# Fitting a nanobody to a helix and a strand edge

How can one binder accommodate an exposed tryptophan, the backbone of a strand and a scattering of charged side chains? The first offers a broad hydrophobic face, while the others need well-placed polar partners. That was the problem posed by our target, a bacterial helix-turn-helix domain-containing protein.

The target sequence: MATKHLNQIDLAARWNISHRTLERWRWTGEGPRFVKLGGRVVYRLEDVEEYEREQIRASTADIPTKPAA

The starting nanobody: AVQLQASGGGFVQPGGSLRLSCAASGFTSSNYDMGWFRQAPGKEREFVSAIMSSDGSTYYADSVKGRFTISRDNSKNTVYLQMNSLRAEDTATYYCAAMSDDYYIGRRPYFYWGQGTQVTVSS

Computed backbone of the complex, before any changes:
Amino acid sequence: MATKHLNQIDLAARWNISHRTLERWRWTGEGPRFVKLGGRVVYRLEDVEEYEREQIRASTADIPTKPAA
Amino acid sequence: AVQLQASGGGFVQPGGSLRLSCAASGFTSSNYDMGWFRQAPGKEREFVSAIMSSDGSTYYADSVKGRFTISRDNSKNTVYLQMNSLRAEDTATYYCAAMSDDYYIGRRPYFYWGQGTQVTVSS
């Protein structure tokens, strides 16, 4: 089974947030792990799902995946 | 060789202003996402501001938003940080950074770092 990747447009749509939020999170380290490949950024689906699980466990009051922070 | 030279730090009273400069050499800075970080003694280096190569979009840490402005002058291969309404908590060594294009997996990118410039805000 091939590893699924999301570009930042796909991930922004998944979480119903702006791609600008994802850009800011890469600078701050607040978001999921990403893959830098030249000038491109992609997210592995497994890392996105791990981030989602972490945010549920870390906070019951605010989950940054939905809605956008 | 990639080199970043930060300058413009100094001693200033609360409410004052400073402009930091980051002169790049060995690469064209407008092709890179560029940013500023700061580190106070005994604390971890924290994000301050960034300007994106793709469209010039700017980003700021919440603690500086509305007070700091990042910009670039491509003719001088230089990035600036205009710091207004300075507070004691802005006291830190400020570092210029360029985001590497290298292959990387992580929560933070790999950065090329400049030498720091000291900003001290005290009455």
């Amino acid at each position: 089974m091939a590893t699924k990747h999301l570009n930042q447009i796909d991930l922004a749509a998944r979480w119903n947030i702006s791609h600008r939020t994802l850009e800011r999170w890469r600078w701050t380290g607040e978001g999921p792990r990403f893959v830098k490949l030249g000038g491109r950024v992609v997210y592995r689906l497994e890392d996105v799902e791990e981030y989602e699980r972490e945010q549920i466990r870390a906070s019951t009051a605010d989950i940054p995946t939905k809605p956008a922070a | 060789a990639v080199q970043l030279q930060a300058s413009g730090g100094g001693f200033v009273q609360p409410g004052g202003s400073l402009r930091l400069s980051c002169a790049a050499s060995g690469f064209t800075s407008s092709n890179y996402d560029m940013g500023w970080f700061r580190q106070a003694p005994g604390k971890e280096r924290e994000f301050v501001s960034a300007i994106m190569s793709s469209d010039g979009s700017t980003y700021y840490a919440d603690s500086v938003k509305g007070r700091f402005t990042i910009s670039r002058d491509n003719s001088k291969n230089t990035v600036y940080l205009q710091m207004n309404s300075l507070r004691a908590e802005d006291t830190a060594t400020y570092y210029c950074a360029a985001m590497s294009d290298d292959y990387y997996i992580g929560r933070r990118p790999y950065f090329y770092w400049g030498q720091g410039t000291q900003v001290t805000v005290s009455s």

Every structure and outcome here came from a model's prediction, and none from an experiment. Residues are numbered sequentially along each chain, without an antibody numbering scheme.

At the start, binder residues D33, F37, F47, A50, M52, M99 and F111 surrounded the target's helical W27, while the binder's CDR3 loop ran along the target strand from F34 to L37. Each variant was made from the best design so far, which I'll call the template.

## A50→Y/D101→Y/I105→A

We begin with A50→Y/D101→Y/I105→A, where the predicted call was greatly reduced binding. In the template, CDR2's A50 lay against target W27. In CDR3, D101 shared a backbone hydrogen bond with target G38, and I105 touched target V35 and R44. The variant could not be placed reliably. A tyrosine may have crowded W27, but any of the replacements could have been responsible, and none was kept.

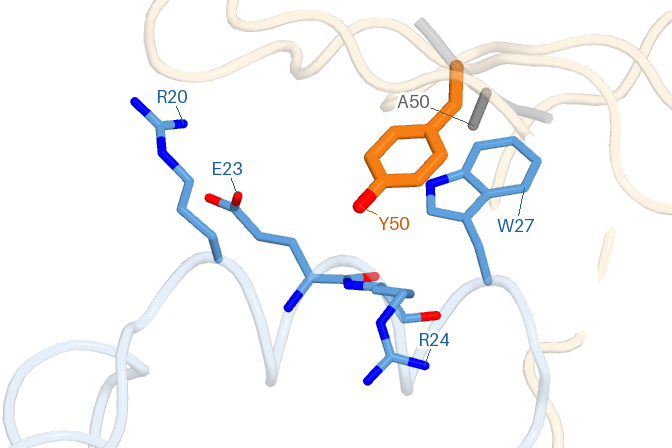
Binder A50→Y near target R20, E23, R24 and W27, with the old side chain gray, the new one orange and target residues blue. These views use one predicted model apiece and draw its polar contacts as dashes; the discussion ignores those that don't recur across predictions.

## S53→A/S100→D/I105→L

Against the template, S53→A/S100→D/I105→L came out weaker in predicted binding. S53 in CDR2 had no lasting partner, and S100 in CDR3 only grazed target K36. Leucine preserved the hydrophobic character of binder I105 but moved its branch point. With no dependable pose, the contacts could not explain the loss, and the template stayed.

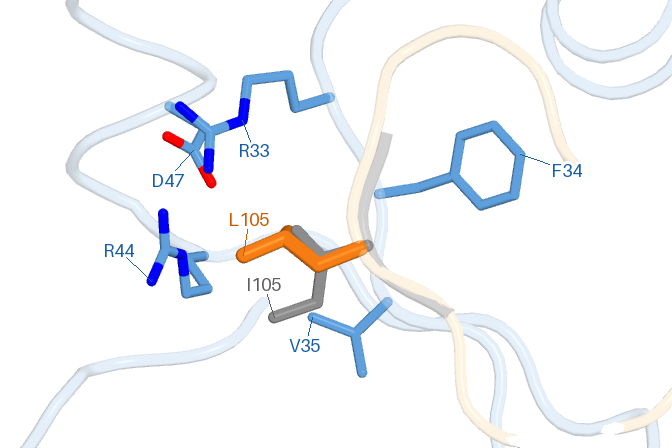
Binder I105→L with target R33, F34, V35, R44 and D47.

## M52→F/M99→L/D101→W

The M52→F/M99→L/D101→W replacements severely compromised predicted affinity. Both binder methionines had rested on target W27, and D101 had bonded to the backbone of target G38. Flexible methionines may fit around an indole ring more easily than rigid or branched residues, but no trustworthy pose emerged to test that idea. The set was dropped.

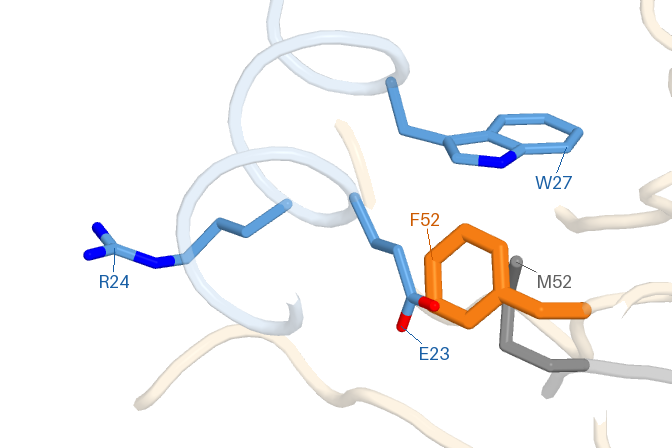
Binder M52→F with target E23, R24 and W27.

## S57→A/I105→Y

With S57→A/I105→Y, binding was expected to be better. Binder position 57, in CDR2, brushed target R20 both before and after. Y105 kept the isoleucine's contacts with target V35 and R44, reached R33 and D47, and hydrogen-bonded to R44 and D47. A ring tipped with a hydroxyl plausibly suited this partly greasy, partly charged patch, although the replacements were not separated.

Elsewhere, binder M99 gained contact with target K36, and binder R107 came near the similarly charged target R33. This variant became the template.

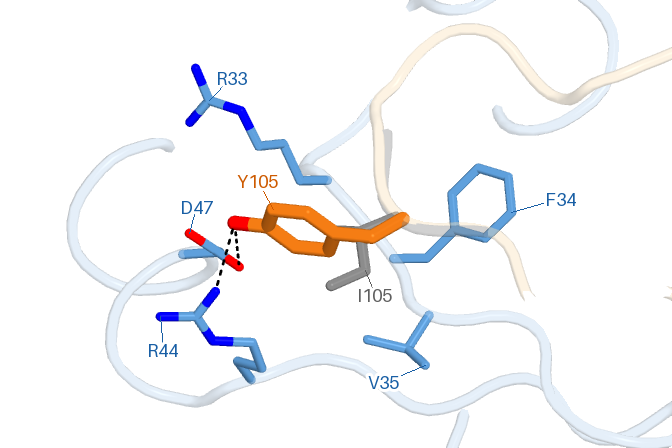
Binder I105→Y with target R33, F34, V35, R44 and D47.

## A57→S/M99→E/Y105→I

Here's what A57→S/M99→E/Y105→I did to this binder: it lowered computed affinity. S57 formed a hydrogen bond to target R20, and E99 traded contact with target W27 for a salt bridge to K36. Meanwhile I105 lost the tyrosine's hydrogen bonds to target R44 and D47. The new polar contacts apparently did not repay the losses, so the template stood.

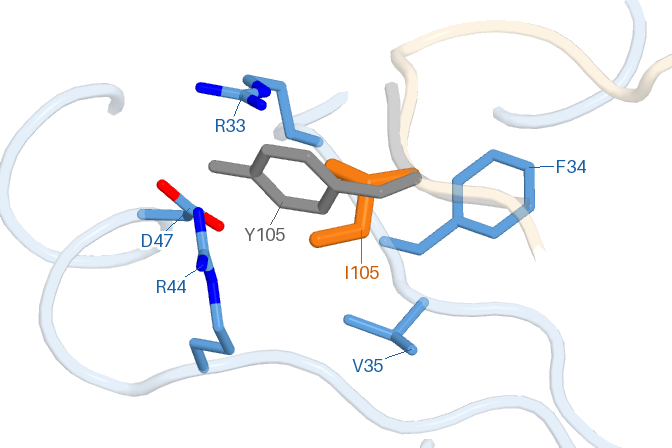
Binder Y105→I with target R33, F34, V35, R44 and D47.

## M99→L/D102→W

For M99→L/D102→W, the prediction was sharply reduced binding. Within CDR3, M99 had touched target W27 and K36, while D102 had only skimmed K36. Leucine's branching or tryptophan's bulk might have disturbed the fit, but the variant had no reliable placement and was set aside.

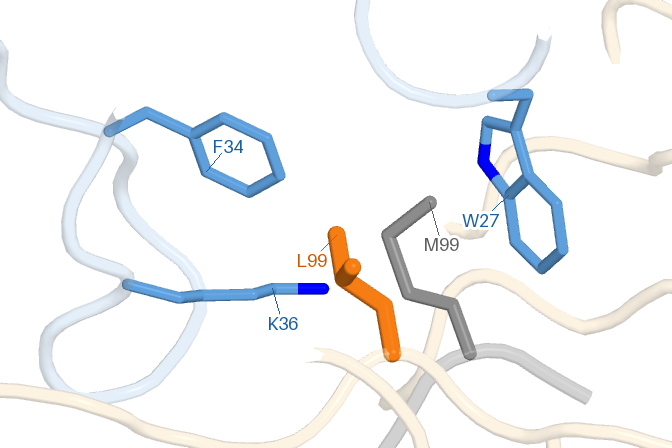
Binder M99→L with target W27, F34 and K36.

## R107→N/P109→R/F111→V

Compared with the template, R107→N/P109→R/F111→V was modelled as far weaker. Binder R107 had formed a salt bridge with target E54, P109 had leaned on target F34, and F111 had flanked target W27. This stretch of CDR3 had a charge moved, a backbone constraint released and an aromatic ring removed all at once. No convincing pose remained, and nothing was carried forward.

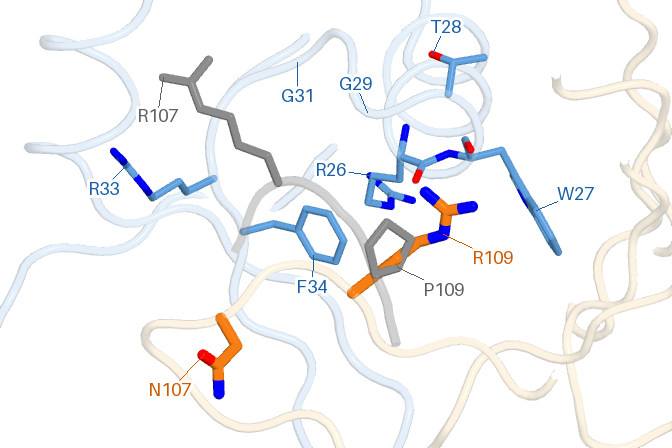
Binder R107→N/P109→R, laid onto the earlier design's pose, with target R26, W27, T28, G29, G31, R33 and F34.

## A50→D/D55→Y/Y105→Q

The A50→D/D55→Y/Y105→Q combination badly compromised modelled affinity. It put a carboxylate where binder A50 had met target W27, removed the CDR2 acid that paired with target R20, and took away the ring lying on target V35 and R44. Each was a plausible cost, but the variant's pose was uncertain and the blame could not be divided. The template was retained.

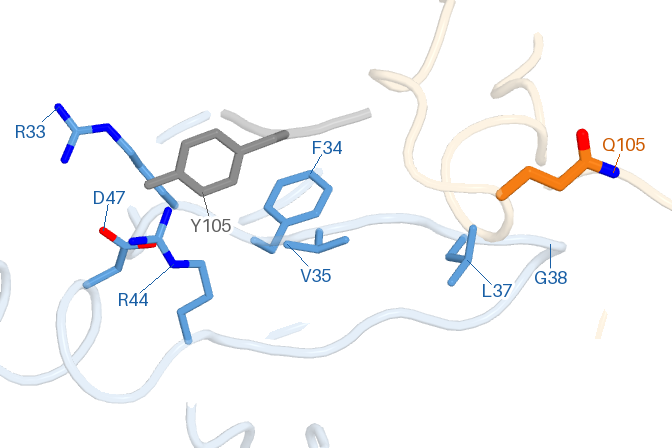
Binder Y105→Q, laid onto the earlier design's pose, with target residues including R33, V35, R44 and D47.

## Y103→W

With Y103→W, predicted binding was comparable. This CDR3 tyrosine had touched both V35 and L37 on the target strand. Tryptophan kept only L37, and binder M52 lost contact with target W27. The larger ring brought no evident advantage, so tyrosine stayed.

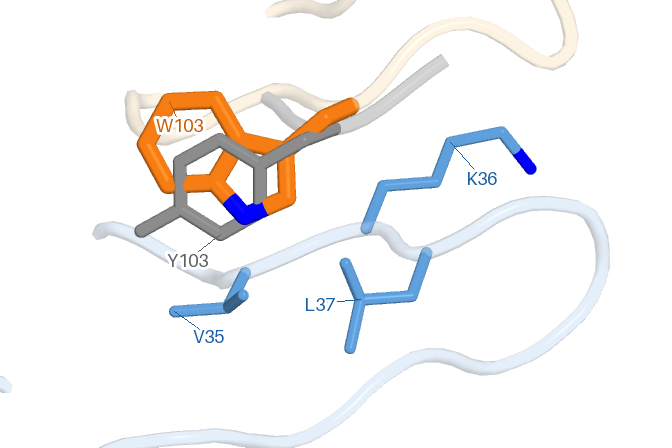
Binder Y103→W with target V35, K36 and L37.

## D33→W/D101→N

What did D33→W/D101→N do? It lowered predicted affinity steeply. Binder D33, in CDR1, had sat against target W27, while D101 in this template only brushed target K36, G38 and G39. Another indole may have overfilled the space around W27, though without a credible pose that remained a guess. Neither replacement was kept.

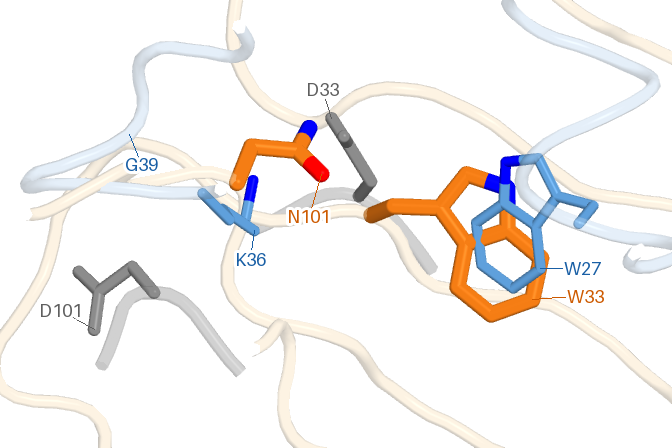
Binder D33→W/D101→N, laid onto the earlier design's pose, with target W27, K36 and G39.

## M99→E/D101→R

Turning to M99→E/D101→R, the predicted call was essentially no change in binding. E99 again exchanged contact with target W27 for a salt bridge to K36, and R101 merely grazed target G38. Binder Y104 and Y105 gained contacts with target K36 and F34, respectively, while binder M52 lost target E23. Gains and losses may have cancelled, and the template was unchanged.

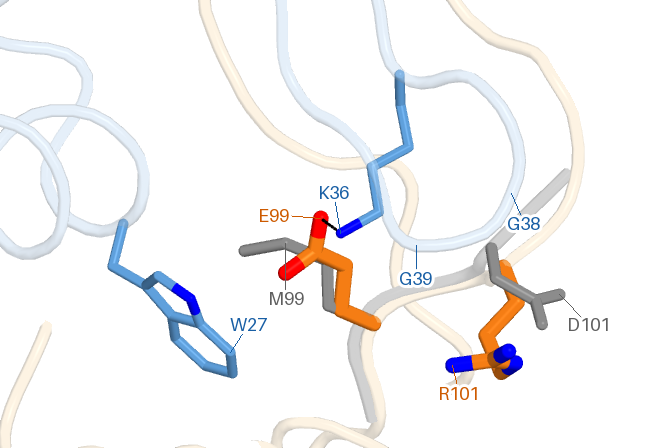
Binder M99→E/D101→R with target W27, K36, G38 and G39.

## Y105→F

Set against the template, Y105→F gave weaker computed binding. Phenylalanine still touched target R33, V35, R44 and D47, but the hydrogen bonds to R44 and D47 disappeared. The close approach of binder R107 to the positive target R33 also went, without rescuing the variant. Because only a hydroxyl had been removed, we can reasonably infer that its hydrogen bonds mattered. Y105 stayed.

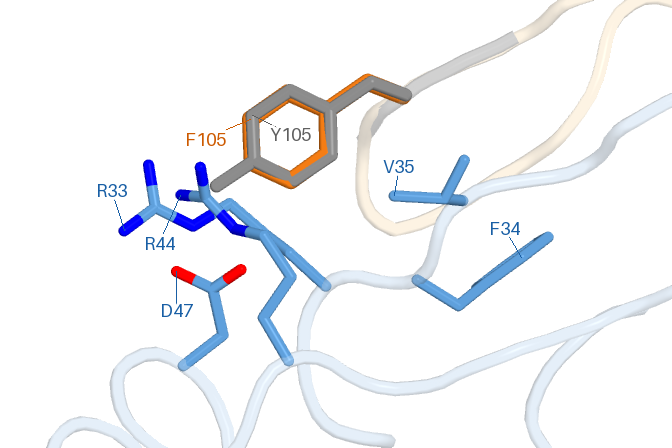
Binder Y105→F with target R33, F34, V35, R44 and D47.

## D55→Q/D101→Q/P109→T

The D55→Q/D101→Q/P109→T replacements heavily compromised predicted affinity. Neutral glutamine could not reproduce binder D55's salt bridge to target R20, and threonine replaced the proline beside target F34. Binder D101 had made only glancing contacts. Losing acids near a basic surface may have hurt, but no reliable complex was available to show it, and the variant was discarded.

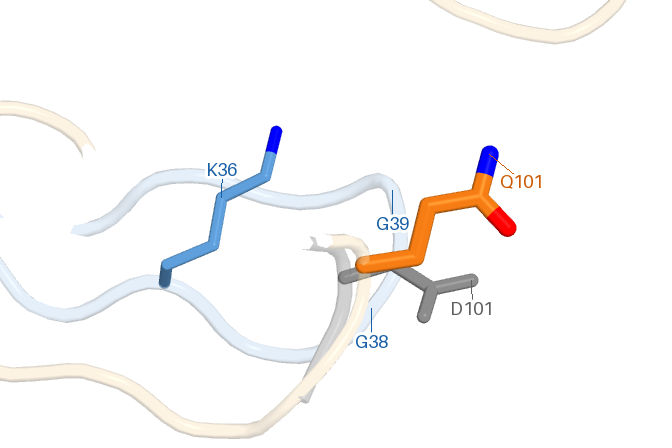
Binder D101→Q with target K36, G38 and G39.

## Y103→R/G106→Y

Once Y103→R/G106→Y was made, binding was expected to be poorer. R103 held on to target L37 but lost V35. Y106 touched target R33 but gave up glycine's backbone hydrogen bond with F34. The bonds from binder Y104 to target K36 and from binder Y105 to target R44 also vanished, suggesting that CDR3 sat less well along the strand. The template remained.

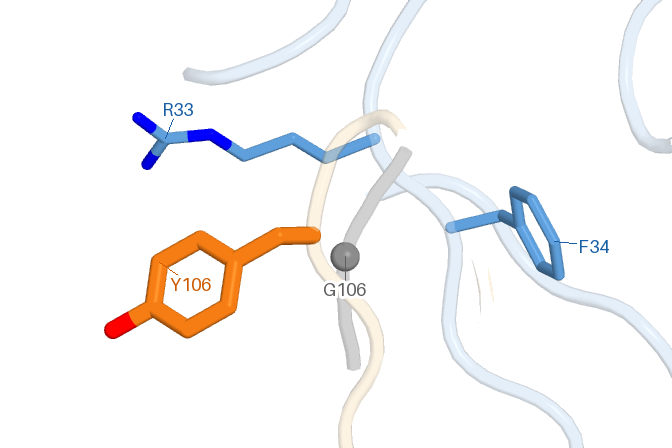
Binder G106→Y with target R33 and F34.

## A97→S/S100→I/R107→K

Here's what A97→S/S100→I/R107→K did: it greatly lowered modelled affinity. Binder positions 97 and 100 still only skimmed target W27 and K36. K107, though positive, lost arginine's salt bridge to target E54 and its contact with R33. Binder D101 gained contact with target K36, but binder M52 left target W27, and hydrogen bonds to target K36 and D47 broke. Arginine's reach may have mattered, although it was not tested alone. The set was dropped.

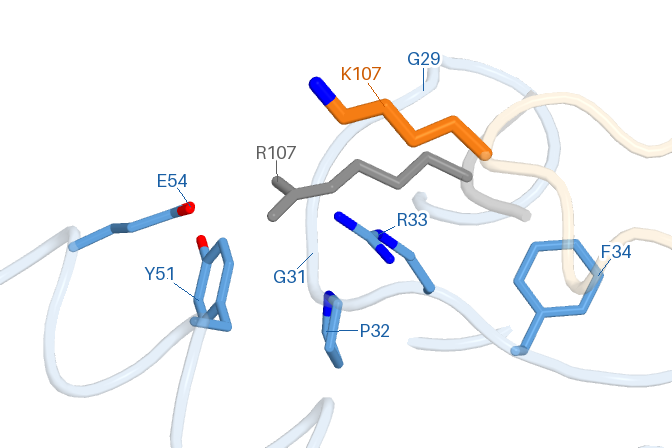
Binder R107→K with target G29, G31, P32, R33, F34, Y51 and E54.

## Y104→T

For Y104→T, the predicted call was enhanced binding. Threonine gave up the tyrosine's contact with target F34 but preserved the backbone hydrogen bond with K36, and binder R108 gained contact with target G29. Beta-branched threonine favors an extended backbone, so it may have helped CDR3 pair with the strand. This variant became the template.

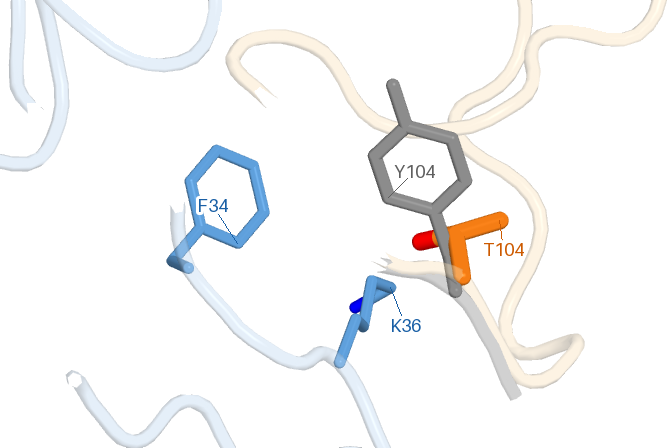
Binder Y104→T with target F34 and K36.

## D101→L/P109→G/Y110→S

Versus that template, D101→L/P109→G/Y110→S was stronger in predicted binding. L101 lay against target G38 and bonded to its backbone, just as D101 had in this template. G109 exchanged proline's contact with target F34 for a backbone hydrogen bond with R26, and binder position 110 had no steady partner either way.

Binder Y103 lost target L37, and binder R107 lost a bond to the backbone of target G31. Glycine's flexibility and free amide hydrogen may have helped, but no replacement could be credited alone. All were carried forward.

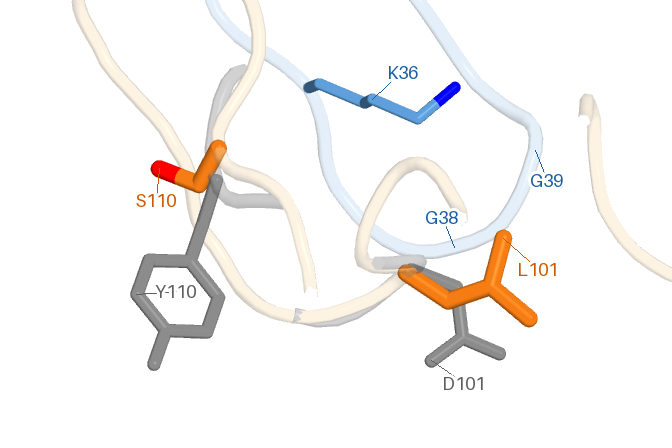
Binder D101→L/Y110→S with target K36, G38 and G39.

## Y105→G

The Y105→G replacement compromised predicted affinity. Glycine made a backbone hydrogen bond with target F34 but surrendered the tyrosine's contacts with R33, V35, R44 and D47. Binder M99, S100 and L101 gained interactions with target R26, K36 and G39, respectively, while binder Y103 left target V35 and T104 lost its bond to target K36. The new contacts seemingly could not substitute for the ring and hydroxyl, and tyrosine stayed.

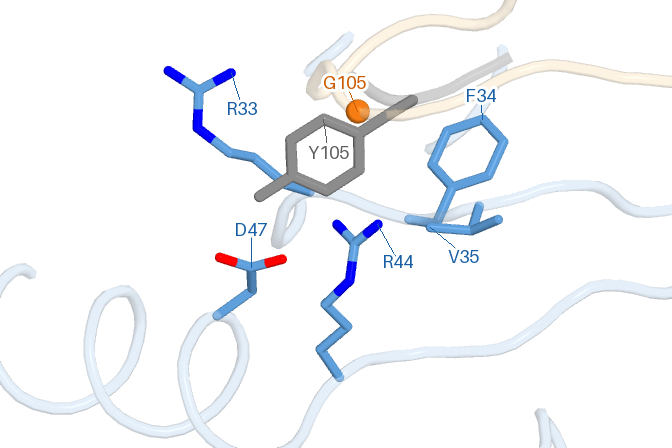
Binder Y105→G with target R33, F34, V35, R44 and D47.

## What this target wants from a binder

The best design carried S57→A/D101→L/Y104→T/I105→Y/P109→G/Y110→S. It was predicted to bind far better than the start, with a confidently modelled interface.

Its sequence: AVQLQASGGGFVQPGGSLRLSCAASGFTSSNYDMGWFRQAPGKEREFVSAIMSSDGATYYADSVKGRFTISRDNSKNTVYLQMNSLRAEDTATYYCAAMSLDYTYGRRGSFYWGQGTQVTVSS

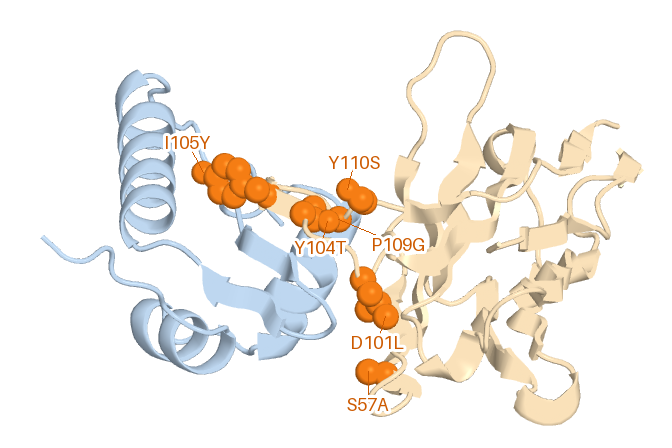
The whole final complex, with the target pale blue, the binder pale orange and side chains that differ from the start as orange spheres.

So what did the predictions favor? Around target W27, they favored the existing, largely hydrophobic cradle of binder D33, F37, F47, A50, M52, M99 and F111. Variants with larger residues at 33, 50 or 52, or leucine at 99, fared far worse, always alongside other replacements. Glutamate at 99, paired with target K36, was tolerated in one combination.

Along the strand, they favored backbone pairing, with binder T104 meeting target K36 and binder G106 meeting target F34. Further backbone bonds joined binder L101 to target G38 and binder G109 to target R26. Binder position 103 accepted either tyrosine or tryptophan. The clearest side-chain preference was tyrosine at 105, with its ring on target V35 and hydrogen bonds to R44 and D47.

Finally, the predictions favored keeping the salt bridges from binder D55 to target R20 and from binder R107 to target E54, though neither was tested alone. The changes they argued against were crowding the tryptophan, breaking those charge pairs, disturbing the strand pairing and stripping binder Y105 of its hydroxyl.